Side-chain preferences of an antibody Fv against a DUF4174 domain

The surface covered by the binder lies on a DUF4174 domain-containing protein from Burkholderiaceae. It consists of loops bordered by helices and strands, and it mixes hydrophobic side chains with polar and charged ones. All structures and effects on binding described here come from computation, not experiment.

Target sequence: MNRYLVLAGIMGTMLMGMTTISKAGGSTAPSVEQYSWQKRLLIIFAGNADSAALSKQRATIEGSKGFPERDLLVIEVIGNDVQGVGDSASALRQRYGVKAGTFRVLLVGKDGGVKLDSHEPIESRELFKTIDAMPMRKQEAAGRGT

Starting antibody Fv: VH: QVQLQESGPGLVKPSETLSLTCTVSGFSIGMHSWHWVRQAPGKGLEWLGVIDRDGTLAYNTPFTSRLTISVDTSKNQFSLKLSSVTAADTAVYYCARLVYSGVTHWGQGTLVTVSS VL: EIVLTQSPDFQSVTPKEKVTITCRASQSVYSSLHWYQQKPDQSPKLLIKHASELVSGIPSRFSGSGSGTDFTLTINSLEAEDAATYYCQQIHSLPITFGQGTKLEIK

Predicted structure:
Amino acid sequence: MNRYLVLAGIMGTMLMGMTTISKAGGSTAPSVEQYSWQKRLLIIFAGNADSAALSKQRATIEGSKGFPERDLLVIEVIGNDVQGVGDSASALRQRYGVKAGTFRVLLVGKDGGVKLDSHEPIESRELFKTIDAMPMRKQEAAGRGT
Amino acid sequence: QVQLQESGPGLVKPSETLSLTCTVSGFSIGMHSWHWVRQAPGKGLEWLGVIDRDGTLAYNTPFTSRLTISVDTSKNQFSLKLSSVTAADTAVYYCARLVYSGVTHWGQGTLVTVSS
Amino acid sequence: EIVLTQSPDFQSVTPKEKVTITCRASQSVYSSLHWYQQKPDQSPKLLIKHASELVSGIPSRFSGSGSGTDFTLTINSLEAEDAATYYCQQIHSLPITFGQGTKLEIK
Repeated sequence: MNRYLVLAGIMGTMLMGMTTISKAGGSTAPSVEQYSWQKRLLIIFAGNADSAALSKQRATIEGSKGFPERDLLVIEVIGNDVQGVGDSASALRQRYGVKAGTFRVLLVGKDGGVKLDSHEPIESRELFKTIDAMPMRKQEAAGRGT
Repeated sequence: QVQLQESGPGLVKPSETLSLTCTVSGFSIGMHSWHWVRQAPGKGLEWLGVIDRDGTLAYNTPFTSRLTISVDTSKNQFSLKLSSVTAADTAVYYCARLVYSGVTHWGQGTLVTVSS
Repeated sequence: EIVLTQSPDFQSVTPKEKVTITCRASQSVYSSLHWYQQKPDQSPKLLIKHASELVSGIPSRFSGSGSGTDFTLTINSLEAEDAATYYCQQIHSLPITFGQGTKLEIK
């Protein structure tokens, strides 16, 4: 698996080291716990695939460079479908306190803490600003942690 | 079974460097992040710092100038060095594996006394 | 730095009674708050993860609740073996911090 997984509707650098995609976060894919202290998570919740907010958030990620370098893993929870991890949609919603059928996007640090929480798509500038302020990101950028 | 075991001198003189090693068995050390936590006698728990699998470090603010955490993957060990110690650094030192759900594994703890 | 303040610092309790320990965070930690039990001369033991999720193997008399800034650990029908010091911990923001501890003793 390469270090970056982008689950946008447009081709990224992702082709998984594993080609299998689990329907409901199936048992073969890693859980969010396995990314503890390795990846930052952008978790995008949407009620259905037609969400305009979902489309905007995807475009923001695809239109920006530098997220893979920051170890960002994008996870999409759309209805009952999960892309990017093996957890179920209901487990992720319960874990992060997200109502079914709503749009929500969370930025989660390598330590597992929620650093941004929005009911609206988050702009790339805010994502970069927040990630680059994290202590572990500063170490990575200085070359000691990369 | 995953096990963490602290080792190092139990007595350190003031102004010198406290040095501890955590030996990890049952896990490849390069695949996880590793933490140091201490507890002064009769006091609460204090997080010192972390090293992640890529070698990225974060230290608790009071320790940024004195603390070094490092990994030796060939020995499956990670280490702590705390320079310029005083009696306030007397504590039980724990190595730990910590994830989003908290500390999954603690070492047994080793008491380090700073005394002349 | 997020300060966690536990209450009470100490409580002497009778077996079979309900015990409630609180942890208040100086700012929101969402559900990134965990509870530990520590007995003398032992390493801490994780009881509750993510504010309310009971760890496998922990007795069901332990429960946790809360989110944001106010959290509660409850022991429903205290057993003698529950005499220990209890700590809350947040991992929402570095540095990782612990509450000051709550010591429970049996009357």

Numbering is sequential along each chain and follows no antibody scheme. Binder residues are marked heavy or light, and all others belong to the target. In the starting model, target Trp37 is surrounded by heavy Ser33, His35, Val50 and Leu98 and by light Leu94 and Ile96. Heavy Tyr100 lies between the target segments carrying Ser36 and Asp111, while the light chain covers the stretch from Gly113 to Asp117. Each round alters the working design, the best variant so far, and is judged against it.

The first round changes heavy tyrosine 100 to phenylalanine, and predicted binding is greatly improved. Both rings, in CDR-H3, rest against Val32, Glu33, Ser36, Leu41, Asp111 and Gly112, and the backbone hydrogen bond to Ser36 persists. Elsewhere, heavy Thr56 gains contact with Gln139, and light Ile91 with Asp111. Only a hydroxyl is removed, which suggests that this site suits the ring but offers little to repay burying a polar group. The variant becomes the working design.

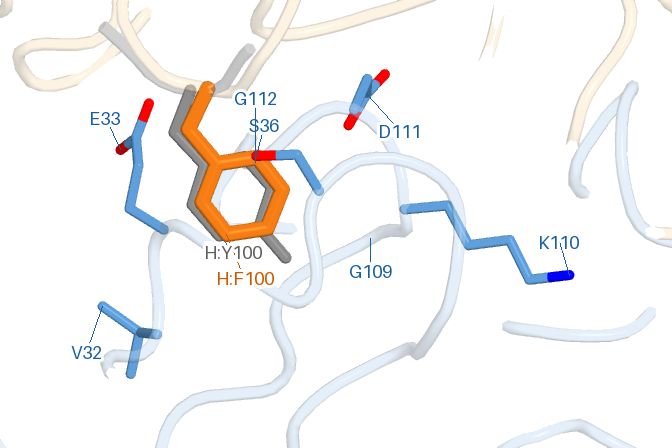
Heavy tyrosine 100 (gray) to phenylalanine (orange), with target residues in blue, including Val32, Glu33, Ser36 and Asp111. Throughout, dashed lines are the polar contacts of just the one model drawn; the text follows the consensus of the predictions, so the two can differ.

In round two, light leucine 94 to tyrosine is predicted to destabilize the complex severely. In the working design, this CDR-L3 leucine meets Trp37, Pro135 and Met136, a nonpolar group well matched to an aliphatic side chain. The variant cannot be placed reliably on the target, so it is only an inference that tyrosine is too long or too polar here. Leucine stays.

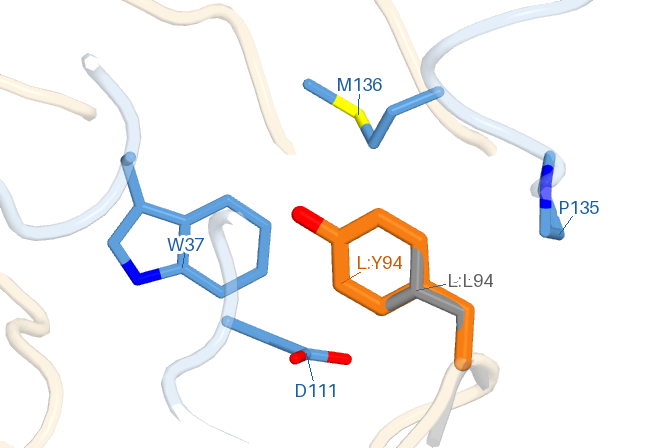
Light leucine 94 to tyrosine, laid onto the earlier design's pose beside target Trp37, Asp111, Pro135 and Met136.

Round three takes light serine 32 to asparagine, with much reduced predicted binding. The serine, in CDR-L1, only grazes Gly112 and Gly113, and the variant yields no dependable model. Such slight contact does not explain the loss, although a larger side chain may lack room so near the target backbone. The mutation is dropped.

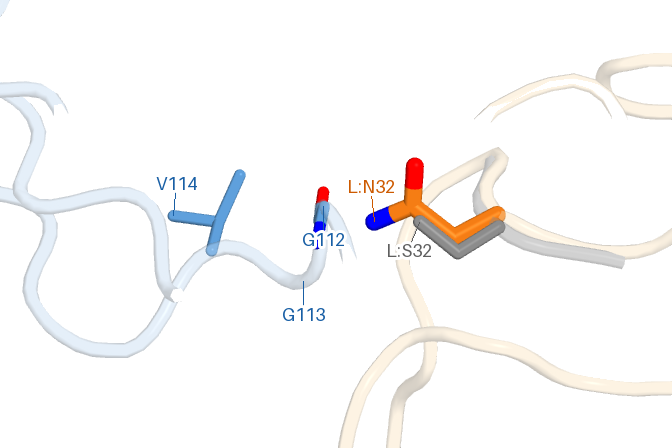
Light serine 32 to asparagine, overlaid on the earlier pose with target Gly112, Gly113 and Val114.

Heavy alanine 58 to serine, in round four, sharply reduces predicted binding. The alanine methyl of CDR-H2 touches Met136, whereas the position of the serine variant is uncertain. A hydroxyl beside methionine might lose its water without finding another partner, which could make even this small addition costly. Alanine is retained.

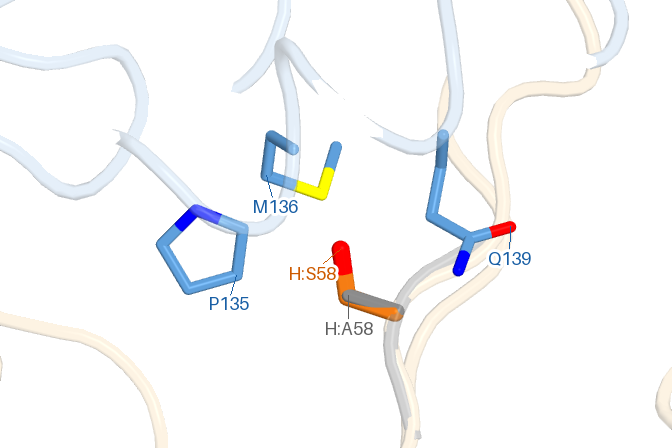
Heavy alanine 58 to serine, placed on the earlier pose near target Pro135, Met136 and Gln139.

Round five combines heavy arginine 53 to asparagine with heavy phenylalanine 100 to asparagine. The pair is predicted to be strongly destabilizing and is set aside. Heavy Arg53 lies along Gln38 and hydrogen bonds to it, while heavy Phe100 occupies the site beside Val32 and Leu41. Asparagine has neither the reach of the first nor the nonpolar surface of the second. No trustworthy complex emerges, and the loss cannot be assigned to either mutation alone.

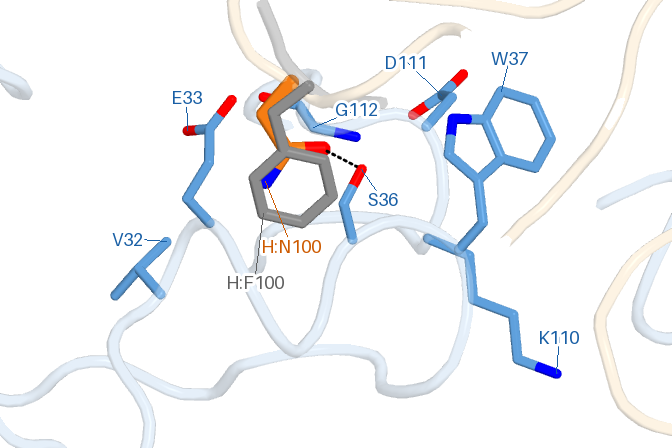
Heavy phenylalanine 100 to asparagine, with target Val32, Glu33, Ser36, Trp37 and Asp111.

Changing light isoleucine 91 to tyrosine in round six leaves predicted binding greatly reduced. The isoleucine, in CDR-L3, sits against Asp111. The contacts of the tyrosine cannot be established, but its large ring may crowd the target loop that heavy Phe100 also touches. The working design remains as it was.

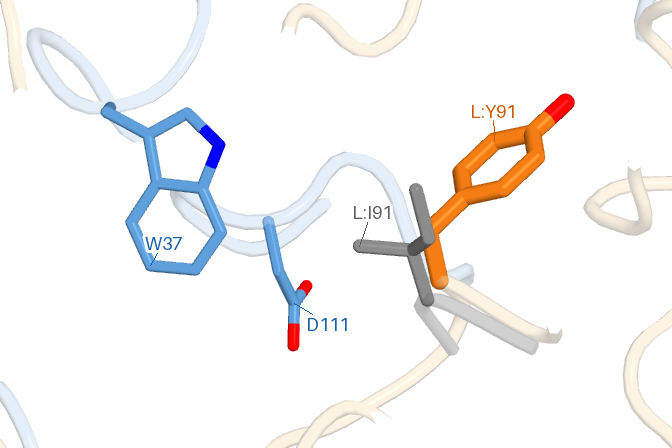
Light isoleucine 91 to tyrosine, superimposed on the earlier pose with target Trp37 and Asp111.

Round seven changes light isoleucine 91 to proline, and the predicted complex is much less stable. The contact with Asp111 is again at stake, and no reliable structure shows what replaces it. Proline removes a backbone amide hydrogen and restricts the chain, so it may distort CDR-L3. Together with the tyrosine result, this suggests that the particular shape of isoleucine matters, and that residue is kept.

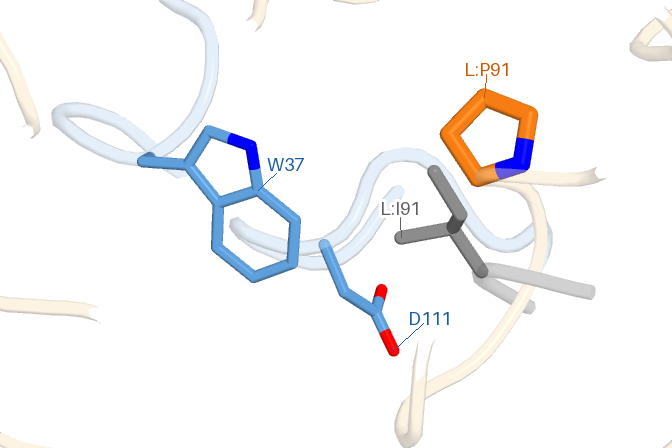
Light isoleucine 91 to proline, beside target Trp37 and Asp111.

In round eight, heavy phenylalanine 100 to tryptophan accompanies light histidine 92 to leucine. Predicted binding falls steeply, and neither is adopted. Light His92 contacts Gly113 and Val114 and bonds through its backbone to Lys115, while heavy Phe100 sits between Ser36 and Asp111. Tryptophan could overfill that site, and leucine gives up a polar side chain next to the target backbone. The variant's binding mode is unresolved, and the two effects cannot be separated.

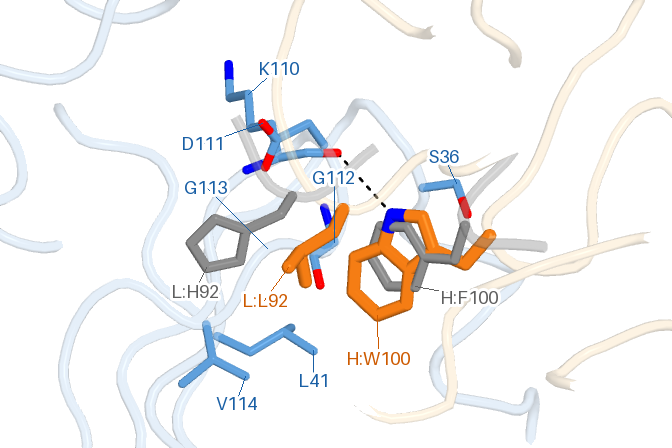
Heavy phenylalanine 100 to tryptophan and light histidine 92 to leucine, with target Ser36, Leu41 and Lys110 through Val114.

Heavy phenylalanine 100 to arginine, the mutation of round nine, is predicted to destabilize the complex greatly. The neighbors of the ring include the acidic Glu33 and Asp111, which might seem to invite a positive charge, yet no credible arrangement is found for the variant. The site probably depends more on nonpolar packing, as with Val32 and Leu41, than on charge pairing. Phenylalanine stays.

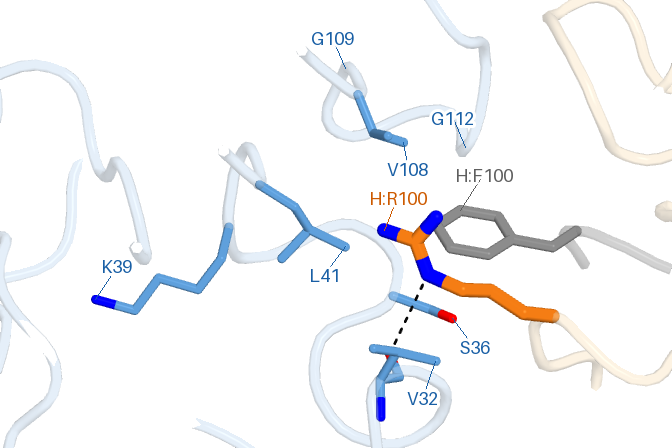
Heavy phenylalanine 100 to arginine, among target Val32, Ser36, Lys39, Leu41 and Gly112.

Round ten converts heavy threonine 56 to glycine, at a large cost in predicted binding. This CDR-H2 threonine leans on Met136, Gln139 and Glu140 in a target helix. Glycine has no side chain to do so and may also loosen the loop, though the variant's model is too uncertain to distinguish these explanations. Threonine is retained.

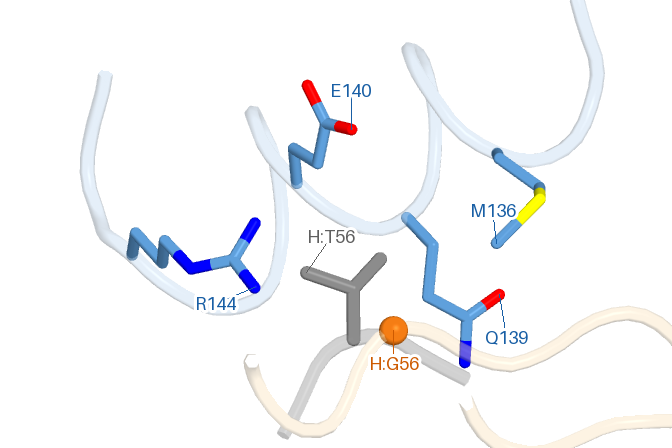
Heavy threonine 56 to glycine, with target Met136, Gln139, Glu140 and Arg144.

With light histidine 92 to tyrosine in round eleven, predicted binding is severely reduced. Histidine lies close against Gly113 and Val114, with its backbone bonded to Lys115. The tyrosine variant has no well-defined placement, and one plausible reading is that the longer ring disturbs this close approach. It is not carried forward.

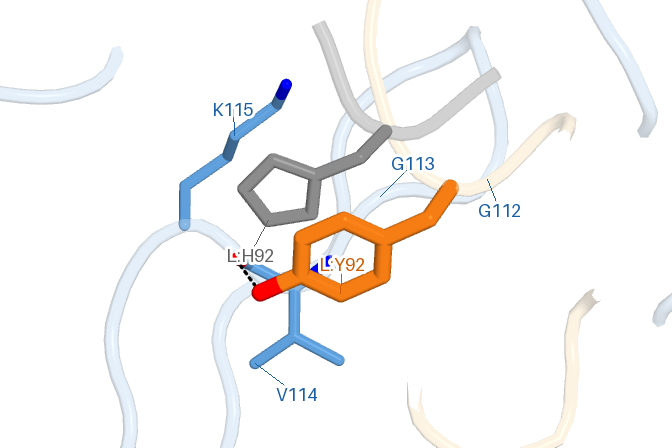
Light histidine 92 to tyrosine, alongside target Gly112, Gly113, Val114 and Lys115.

Round twelve changes heavy valine 50 to tyrosine and greatly destabilizes the predicted complex. The valine, in CDR-H2, forms part of the cradle around Trp37. A tyrosine would plausibly take up space that the target's indole ring needs, although there is no dependable structure to confirm a clash. Valine remains.

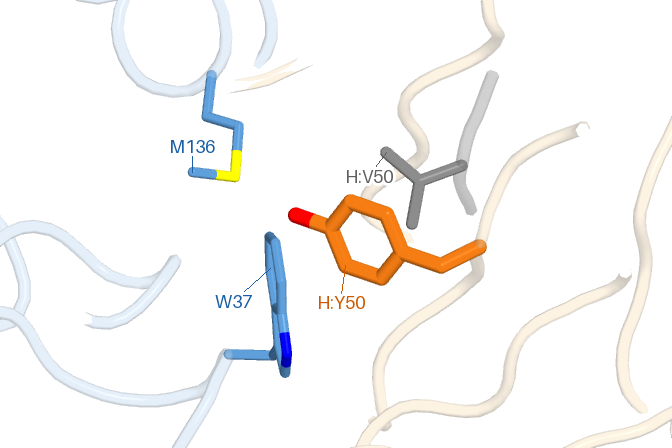
Heavy valine 50 to tyrosine, next to target Trp37 and Met136.

In round thirteen, light histidine 92 to glutamine improves predicted binding. Glutamine keeps the contact with Gly113 and the backbone hydrogen bond to Lys115, and it exchanges packing against Val114 for a hydrogen bond to that residue's backbone. Histidine makes such a bond in the starting model but not in the working design, so the flexible amide may reach it more readily. The gain comes despite light Ile91 losing contact with Asp111 and light Leu94 with Met136. Glutamine joins the working design.

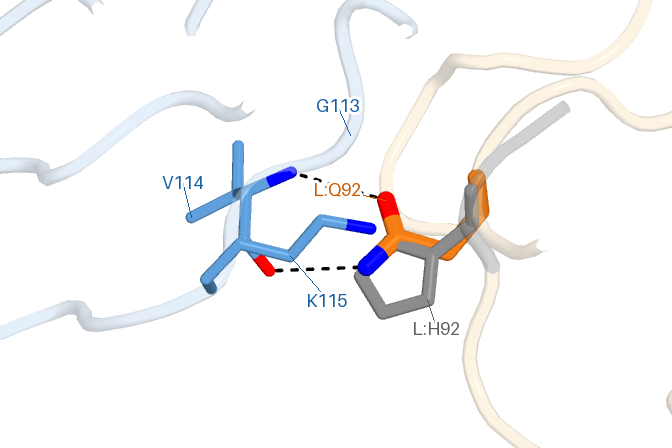
Light histidine 92 to glutamine, with target Gly113, Val114 and Lys115.

Light tyrosine 30 to glycine follows in round fourteen, and predicted binding is much reduced. The CDR-L1 ring covers Val114, a hydrophobic contact that glycine cannot supply. Where the variant would sit is unclear, but lost packing and a more mobile loop could both contribute. Tyrosine is kept.

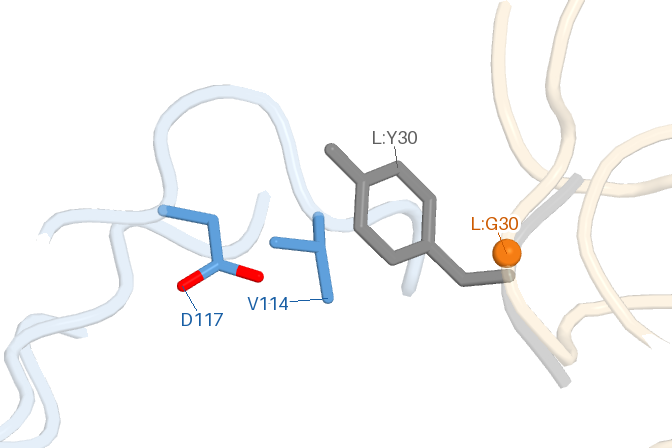
Light tyrosine 30 to glycine, near target Val114 and Asp117.

Round fifteen pairs heavy phenylalanine 100 to arginine with light tyrosine 30 to leucine. Together they are predicted to destabilize the complex severely, and both are discarded. They remove the aromatic rings that meet Val32 and Leu41 on one side and Val114 on the other, leaving no convincing bound arrangement. Given round nine, arginine could account for the loss by itself, so the effect of the leucine remains unknown.

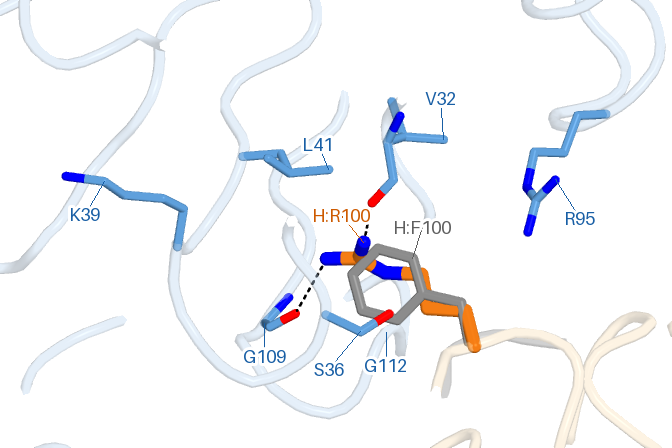
Heavy phenylalanine 100 to arginine, with target Val32, Ser36, Lys39, Leu41 and Arg95.

Round sixteen pairs heavy aspartate 52 to leucine with heavy leucine 57 to threonine, and predicted binding is greatly improved. Heavy Asp52 forms a salt bridge with Lys110 in the starting model, but in the working design it only contacts Met136. Leucine there reaches both Met136 and Trp37, putting a nonpolar side chain against nonpolar partners. Heavy Leu57 scarcely reaches Met136 and Gln139, whereas threonine hydrogen bonds to Gln139 through both side chain and backbone.

Elsewhere in CDR-H2, heavy Ala58 regains contact with Met136, and heavy Asp54 comes near the like-charged Glu140, a possible cost. Each mutation appears to match its surroundings better, but neither is tested alone, so the credit belongs to the pair. Both enter the working design.

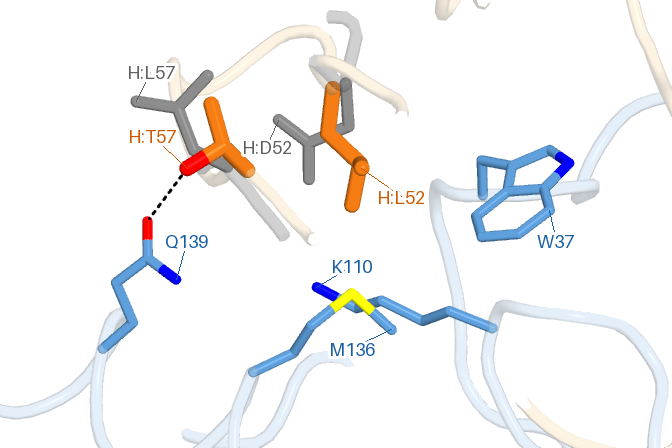
Heavy aspartate 52 to leucine and heavy leucine 57 to threonine, with target Trp37, Lys110, Met136 and Gln139.

In round seventeen, light glutamine 92 to tyrosine strongly reduces predicted binding. Tyrosine rests on Val114 and forms a backbone-to-backbone hydrogen bond with Gly113, but glutamine's bonds to Val114 and Lys115 disappear. Light Tyr30 gains contact with target Tyr96, while heavy Phe100 loses Leu41 and Asp111 and heavy Ala58 loses Met136. These distant changes suggest that the bulky ring shifts the seating of the whole Fv, in keeping with round eleven. Glutamine is retained.

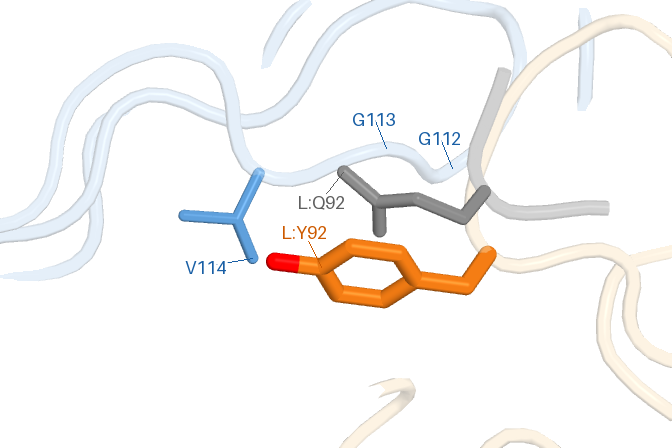
Light glutamine 92 to tyrosine, beside target Gly112, Gly113 and Val114.

The best design overall is that of round sixteen. It carries heavy tyrosine 100 to phenylalanine, heavy aspartate 52 to leucine, heavy leucine 57 to threonine and light histidine 92 to glutamine. Its predicted binding is greatly improved over the start, and its interface is modelled with confidence.

Final sequence: VH: QVQLQESGPGLVKPSETLSLTCTVSGFSIGMHSWHWVRQAPGKGLEWLGVILRDGTTAYNTPFTSRLTISVDTSKNQFSLKLSSVTAADTAVYYCARLVFSGVTHWGQGTLVTVSS VL: EIVLTQSPDFQSVTPKEKVTITCRASQSVYSSLHWYQQKPDQSPKLLIKHASELVSGIPSRFSGSGSGTDFTLTINSLEAEDAATYYCQQIQSLPITFGQGTKLEIK

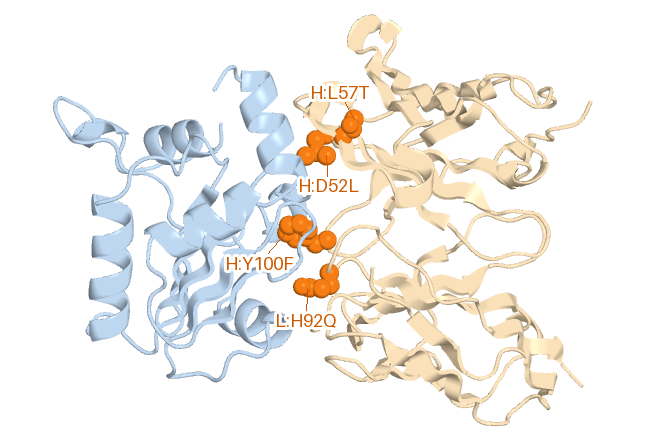
The whole final complex, with the target in pale blue, the binder in pale orange and the side chains that differ from the start as orange spheres.

Against this target, the predictions favor a closely fitted, largely nonpolar center. Heavy position 100 does best with phenylalanine, ahead of tyrosine and arginine, in the site bounded by Val32, Ser36, Leu41 and Asp111. Around Trp37 and Met136, the favored design presents aliphatic side chains: heavy Val50, Leu52 and Ala58 and light Leu94 and Ile96. Light Tyr30 covers Val114, and heavy Thr56 lies against Met136 and Gln139.

Around that center, the predictions favor polar side chains that reach a definite partner: light Gln92 for the Val114 backbone, and heavy Thr57, introduced together with heavy Leu52, for Gln139. The final model also pairs heavy Arg53 with Gln38, heavy Ser101 and light His50 with Glu33, heavy Asp54 with Arg144, and light Glu53 with Arg95, though no round isolates these contributions. The predictions disfavor tyrosine at heavy 50 and at light 91, 92 and 94, proline at light 91, and glycine at heavy 56 or light 30. They also argue against even modest additions at small residues, since asparagine at light 32 and serine at heavy 58 each bring a large loss of predicted binding.